Tuning a nanobody against Diacronema lutheri nitrate reductase

The target is nitrate reductase from Diacronema lutheri, possibly a single domain of it: MIQLGKANGAARAELARVRDAVEAKLPASGEWADVAVMVNQIECKEPGCAPIETVISLLVIGAPRKAKVFKPVAEVTEADVDAVVLELLRIGAPAS

The starting nanobody is: QVQLQESGGGLVQAGGSLRLSCAASGNLSNVILMGWYRQAPGKEREFVAGIFRSGSTIYADSVKGRFTISRDNAKNTVYLQMNSLKPEDTAVYYCAVAKLLSARSLRVEYYWGQGTQVTVSS

The two are predicted to dock like this:
Amino acid sequence: MIQLGKANGAARAELARVRDAVEAKLPASGEWADVAVMVNQIECKEPGCAPIETVISLLVIGAPRKAKVFKPVAEVTEADVDAVVLELLRIGAPAS
Amino acid sequence: QVQLQESGGGLVQAGGSLRLSCAASGNLSNVILMGWYRQAPGKEREFVAGIFRSGSTIYADSVKGRFTISRDNAKNTVYLQMNSLKPEDTAVYYCAVAKLLSARSLRVEYYWGQGTQVTVSS
Repeated sequence: MIQLGKANGAARAELARVRDAVEAKLPASGEWADVAVMVNQIECKEPGCAPIETVISLLVIGAPRKAKVFKPVAEVTEADVDAVVLELLRIGAPAS
Repeated sequence: QVQLQESGGGLVQAGGSLRLSCAASGNLSNVILMGWYRQAPGKEREFVAGIFRSGSTIYADSVKGRFTISRDNAKNTVYLQMNSLKPEDTAVYYCAVAKLLSARSLRVEYYWGQGTQVTVSS
């Protein structure tokens, strides 16, 4: 059985790693002082869901945006972060 | 506000290679992604490859393993190395810059080059 404090500490480090990776892809100045990046893990208990999912949110004034990576935060890769940033900013969307 | 100049297009046999260049100038603040789109006659413009401000790269599935995007930050220039070219890669290739113009609405605006023709003969 994993100790709760130890698991929480490891999870907090991985959440911070993913947050920092997302922030690195955004502009660093001006209006972005009002934007926060939040990374959470959630359990999905519905049939067909991944048991643990990572939710990445841009907390902007008015209408926060969210995207999911269907894996635990420890498994989130740079490629996952790139895809999430495109989704959250609606960049590189399917051809229209 | 942003000027983009492509070069390096041309006619090449299937299996050949080309290298495209795109020099960017003007107001480059708040650029998120620089990259390449392409448009074949009668088709919609489609994403090919992009490079984030962090340096990480992303590719359309149809070009993965054949195309490589890179950047020279000192010159504000991105490159697209296209290897193992196929006739279906024939298109006008457009350099693109995506800027984030509003953090409140997350509004993104694209700036485009004039395009450079790539023709791959069978």

Residues are numbered sequentially along each chain, not by an antibody scheme. The nanobody's CDR2 lies against target helices, where charged K25, E78 and D82 adjoin nonpolar V85 and L86. CDR1 meets target loop residues P27 and I91, while CDR3 reaches the target's helical E31, W32 and L89 and its strand residues L58, V60 and R65. All structures here are computer models, and every effect on binding is predicted from them rather than measured. Each mutant is made from, and compared with, the best design so far, called the template.

1. F52Q, in CDR2, is predicted to weaken binding. The template's phenylalanine rests against target K25, D82, V85 and L86. The glutamine mutant cannot be placed reliably, perhaps because a polar amide is a poor substitute for a broad nonpolar ring.

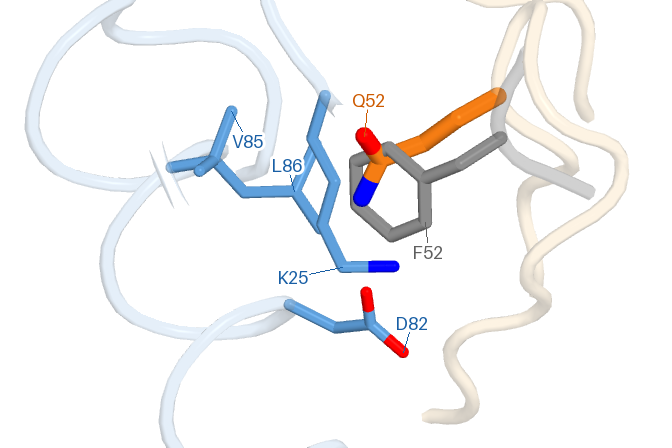
F52Q beside target K25, D82, V85 and L86, with the old side chain gray, the new one orange and target residues blue. In every panel, a dashed line is a polar contact in that particular model; the text follows the consensus of the predictions, so the two can differ.

2. A103I, in CDR3, leaves predicted binding about the same. Isoleucine still touches target E31 and W32 and also reaches V35, but alanine's backbone hydrogen bond to E31 is lost. Binder Y110 gains a hydrogen bond to the backbone of target R90. Gains and losses may cancel, and the template keeps alanine.

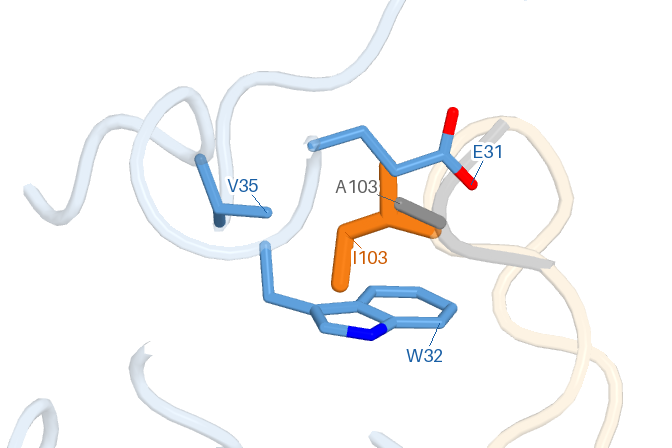
A103I with target E31, W32 and V35.

3. With F52N, binding is predicted to weaken. Asparagine is short and polar, probably ill suited to covering target V85 and L86, and the model finds no dependable arrangement for this mutant.

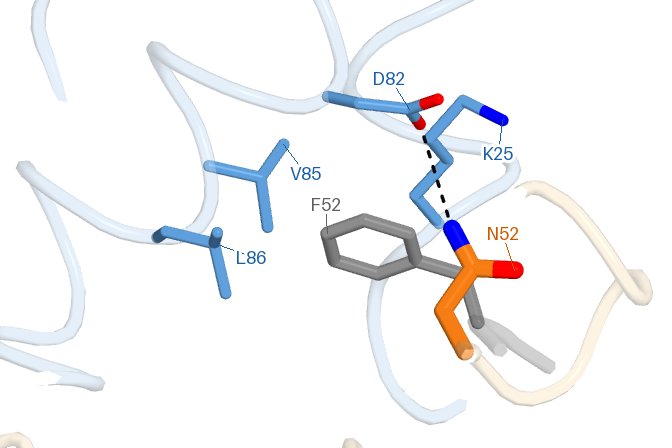
F52N with target K25, D82, V85 and L86.

4. F52L is predicted to weaken binding as well. Leucine preserves the nonpolar character, yet the mutant's placement is again uncertain. This suggests that the helical patch needs the ring's size or flat shape as well as its hydrophobicity.

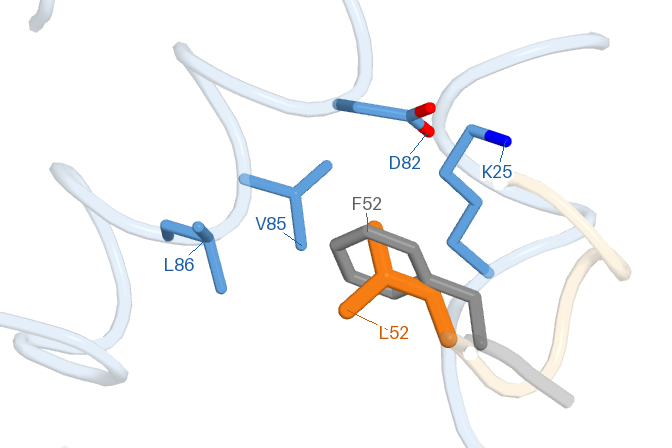
F52L, laid onto the earlier design's pose, with target K25, D82, V85 and L86.

5. For F52S, the prediction is weaker binding. There is no trustworthy pose to read contacts from, but small, polar serine could hardly replace the ring's surface. F52 stays.

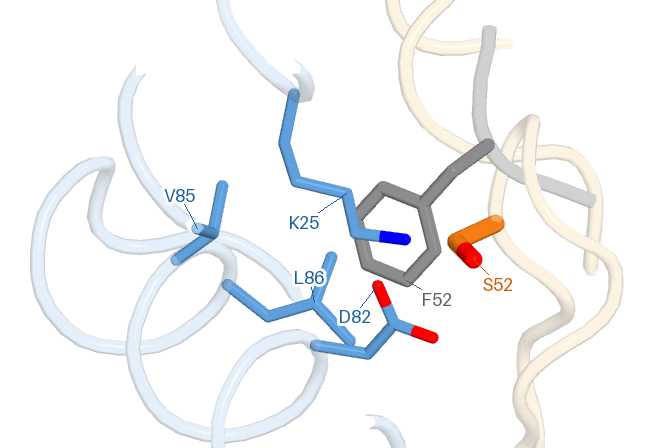
F52S with target K25, D82, V85 and L86.

6. S54D, in CDR2, is predicted to strengthen binding. Contact with target A24 persists, and the hydrogen bond to target K25 becomes a salt bridge. That charge pairing apparently outweighs both the like charge of nearby target E78 and the loss of packing between binder S56 and E78. This mutant becomes the template.

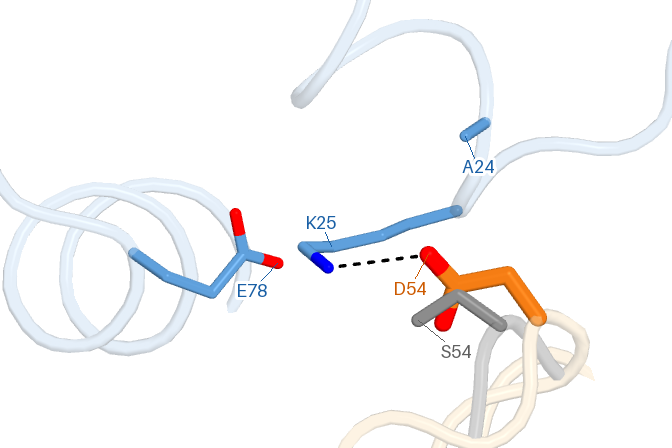
S54D with target A24, K25 and E78.

7. I58V, in CDR2, makes little difference to predicted binding. Valine touches target D82 and L86 as isoleucine does, so the extra carbon seems dispensable. Elsewhere, binder R104 gains contact with target I61, while binder V108 and Y110 lose contacts with target I91 and G92, respectively. The substitution is not kept.

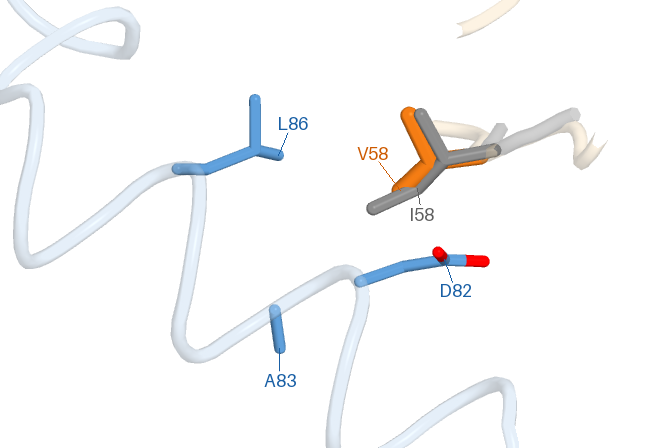
I58V with target D82, A83 and L86.

8. S105G, in CDR3, is predicted to weaken binding greatly. Serine's backbone forms a hydrogen bond with target R65, whereas the mutant cannot be positioned with confidence. Glycine could in principle make the same bond, so the cause may be added flexibility in the loop.

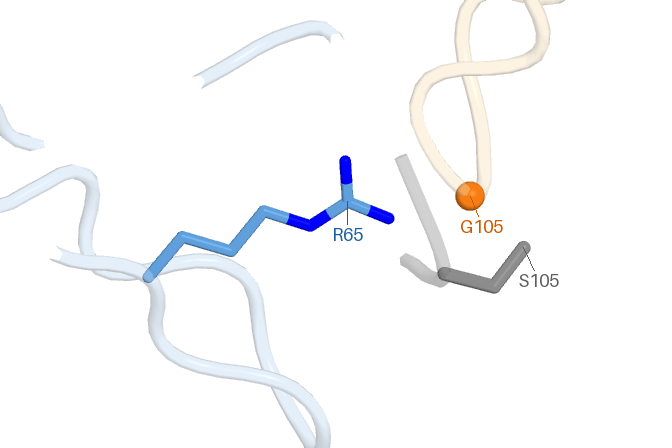
S105G with target R65.

9. L100V, in CDR3, is predicted to strengthen binding. The side chain stays against target W32 but trades target P27 for L89, and binder S56 regains its packing against target E78. Compact, beta-branched valine may fit this nonpolar spot more neatly. V100 joins D54 in the template.

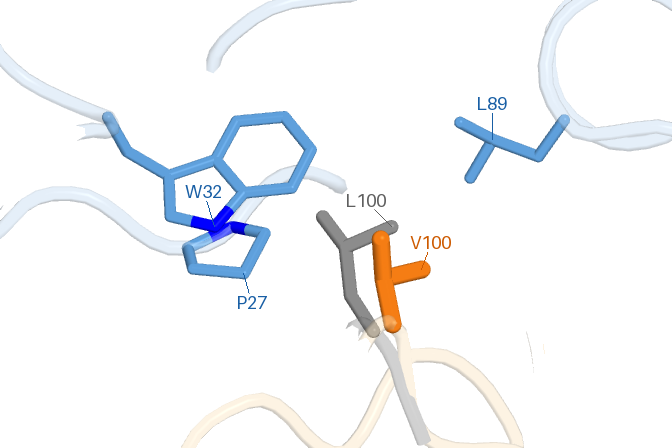
L100V with target P27, W32 and L89.

10. R53Y, in CDR2, brings a large predicted weakening. Arginine lies along target K25, L26 and P27 and donates a hydrogen bond to the L26 backbone, while tyrosine only grazes this stretch. Binder N30, S56 and V100 also lose packing against target P27, E78 and L89, respectively. The rigid ring probably cannot follow the surface as arginine does.

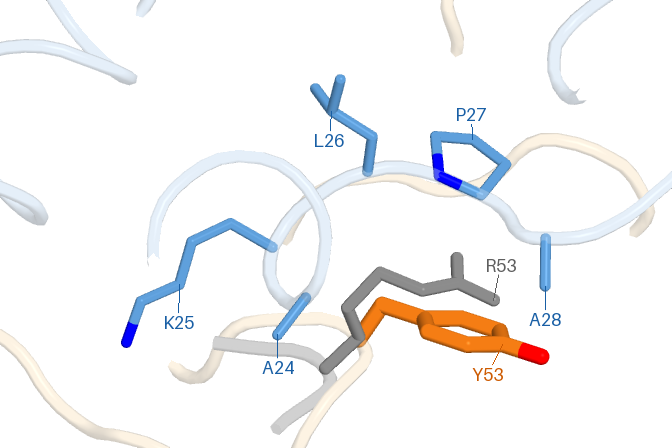
R53Y with target A24, K25, L26, P27 and A28.

11. S56K, in CDR2, is predicted to weaken binding. Serine forms hydrogen bonds with target E78 and D82, but lysine merely leans on E78. A positive charge looks attractive beside these acids, yet no salt bridge appears, possibly because lysine is too long to put its amine where the hydroxyl sits.

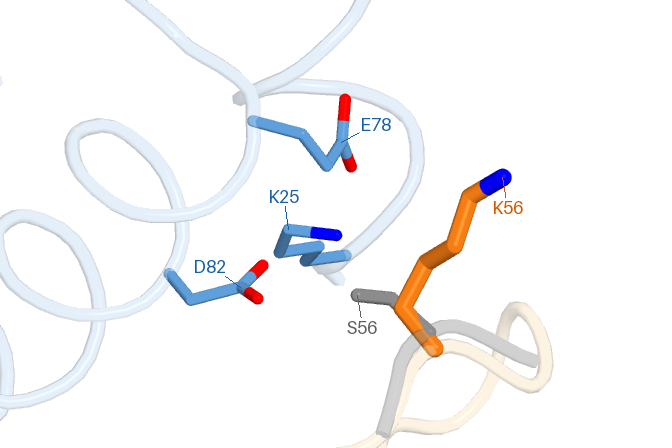
S56K with target K25, E78 and D82.

12. With I58D, predicted binding weakens. Both residues only brush target L86 in this comparison, so the contacts do not explain the result. A negative charge near nonpolar L86 and acidic D82 of the target may be unfavorable.

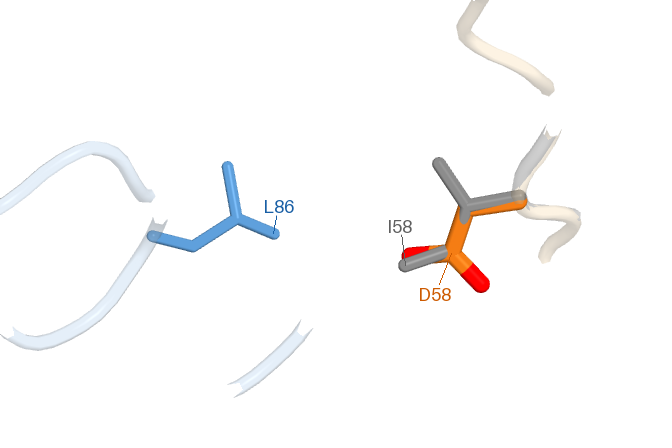
I58D with target L86.

13. L106W, in CDR3, leaves predicted binding essentially unchanged. Tryptophan retains leucine's contacts with target W32, L58, V60, R65 and L89, adding packing against target A63 and a hydrogen bond to its backbone. Binder S102 gains a hydrogen bond to target E31, while binder S105 loses its bond to target R65. The extra bulk seems tolerated without net benefit, and leucine stays.

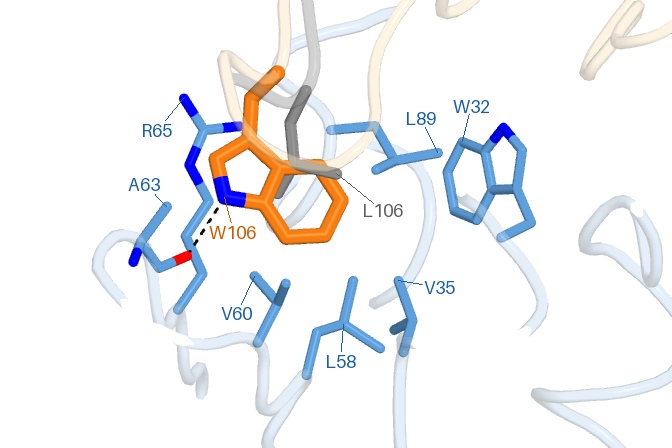
L106W with target W32, V35, L58, V60, A63, R65 and L89.

14. N30F, in CDR1, is predicted to strengthen binding. Asparagine touches only target P27, whereas phenylalanine also reaches S29 and W32, and proline and tryptophan are good partners for an aromatic ring. CDR3 contacts shift too: binder V100 gains a hydrogen bond to target W32, and binder S102 and R104 to target E31, while V100 loses target L89 and binder S105 its bond to target R65. Both the ring and this rearrangement may contribute. F30 enters the template.

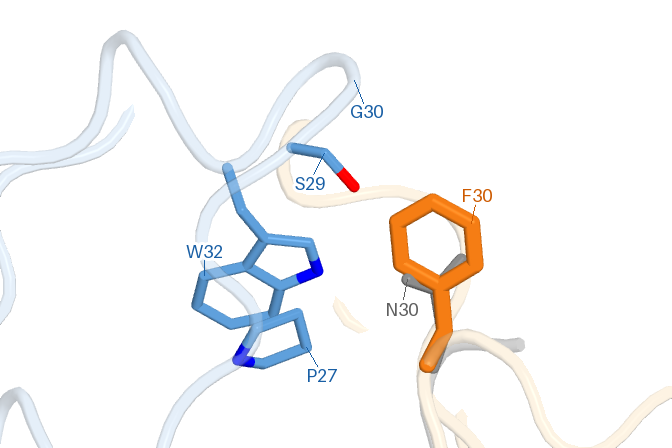
N30F with target P27, S29, G30 and W32.

15. A103E is predicted to weaken binding sharply. Glutamate keeps contact with target W32 and bonds to the backbone of target A33, but it loses alanine's hold on target E31 and sits close to target D34. Binder V100 and S102 lose their hydrogen bonds, although some contacts form elsewhere. Since isoleucine is tolerated here in an earlier template, charge repulsion is a likelier cause than size.

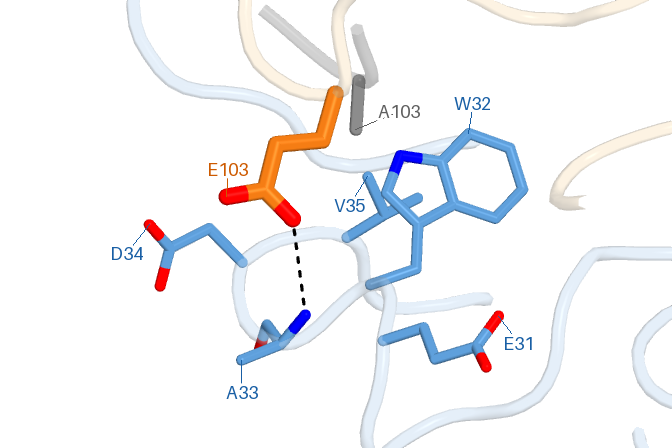
A103E with target E31, W32, A33, D34 and V35.

16. For L106K, weaker binding is predicted. Leucine nestles against target W32, L58 and R65, while lysine only skims target R65 and R90. Binder A103 and R104 lose their backbone bonds to target E31, and gains elsewhere apparently fail to compensate. A positive charge probably suits neither the nonpolar patch nor the arginines beside it.

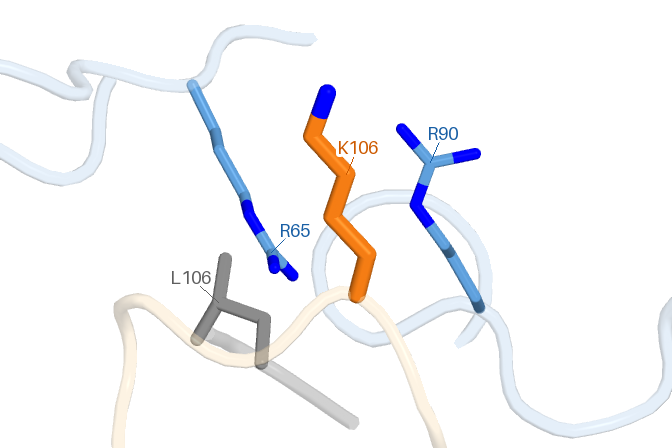
L106K, with the old binder laid onto the new pose, beside target R65 and R90.

The best design is N30F/S54D/L100V, with a confidently modelled interface and predicted binding far stronger than at the start: QVQLQESGGGLVQAGGSLRLSCAASGNLSFVILMGWYRQAPGKEREFVAGIFRDGSTIYADSVKGRFTISRDNAKNTVYLQMNSLKPEDTAVYYCAVAKVLSARSLRVEYYWGQGTQVTVSS

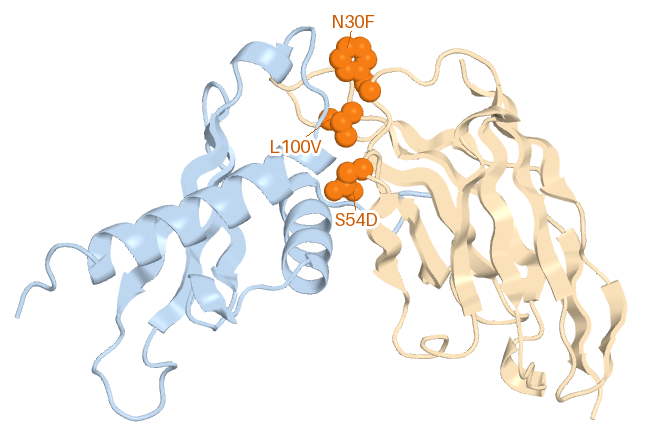
The whole final complex, with the target pale blue, the binder pale orange and the N30F/S54D/L100V side chains as orange spheres.

Against this target, the predictions favor nonpolar anchors edged by well-placed polar groups. On the helical face, they favor phenylalanine at binder position 52 over target V85 and L86, aspartate at 54 paired with target K25, and a small hydrogen-bonding serine at 56 beside target E78 and D82. Around target W32, they favor an aromatic ring at binder position 30, compact valine at 100, an uncharged residue such as alanine at 103, and leucine or tryptophan at 106. Binder position 58 accepts isoleucine or valine.

The predictions disfavor smaller or polar replacements for binder F52, lysine at 56 or 106, and aspartate at 58. The largest predicted losses come from tyrosine in place of binder R53, glycine in place of binder S105, and glutamate at 103 beside the target's acidic E31 and D34.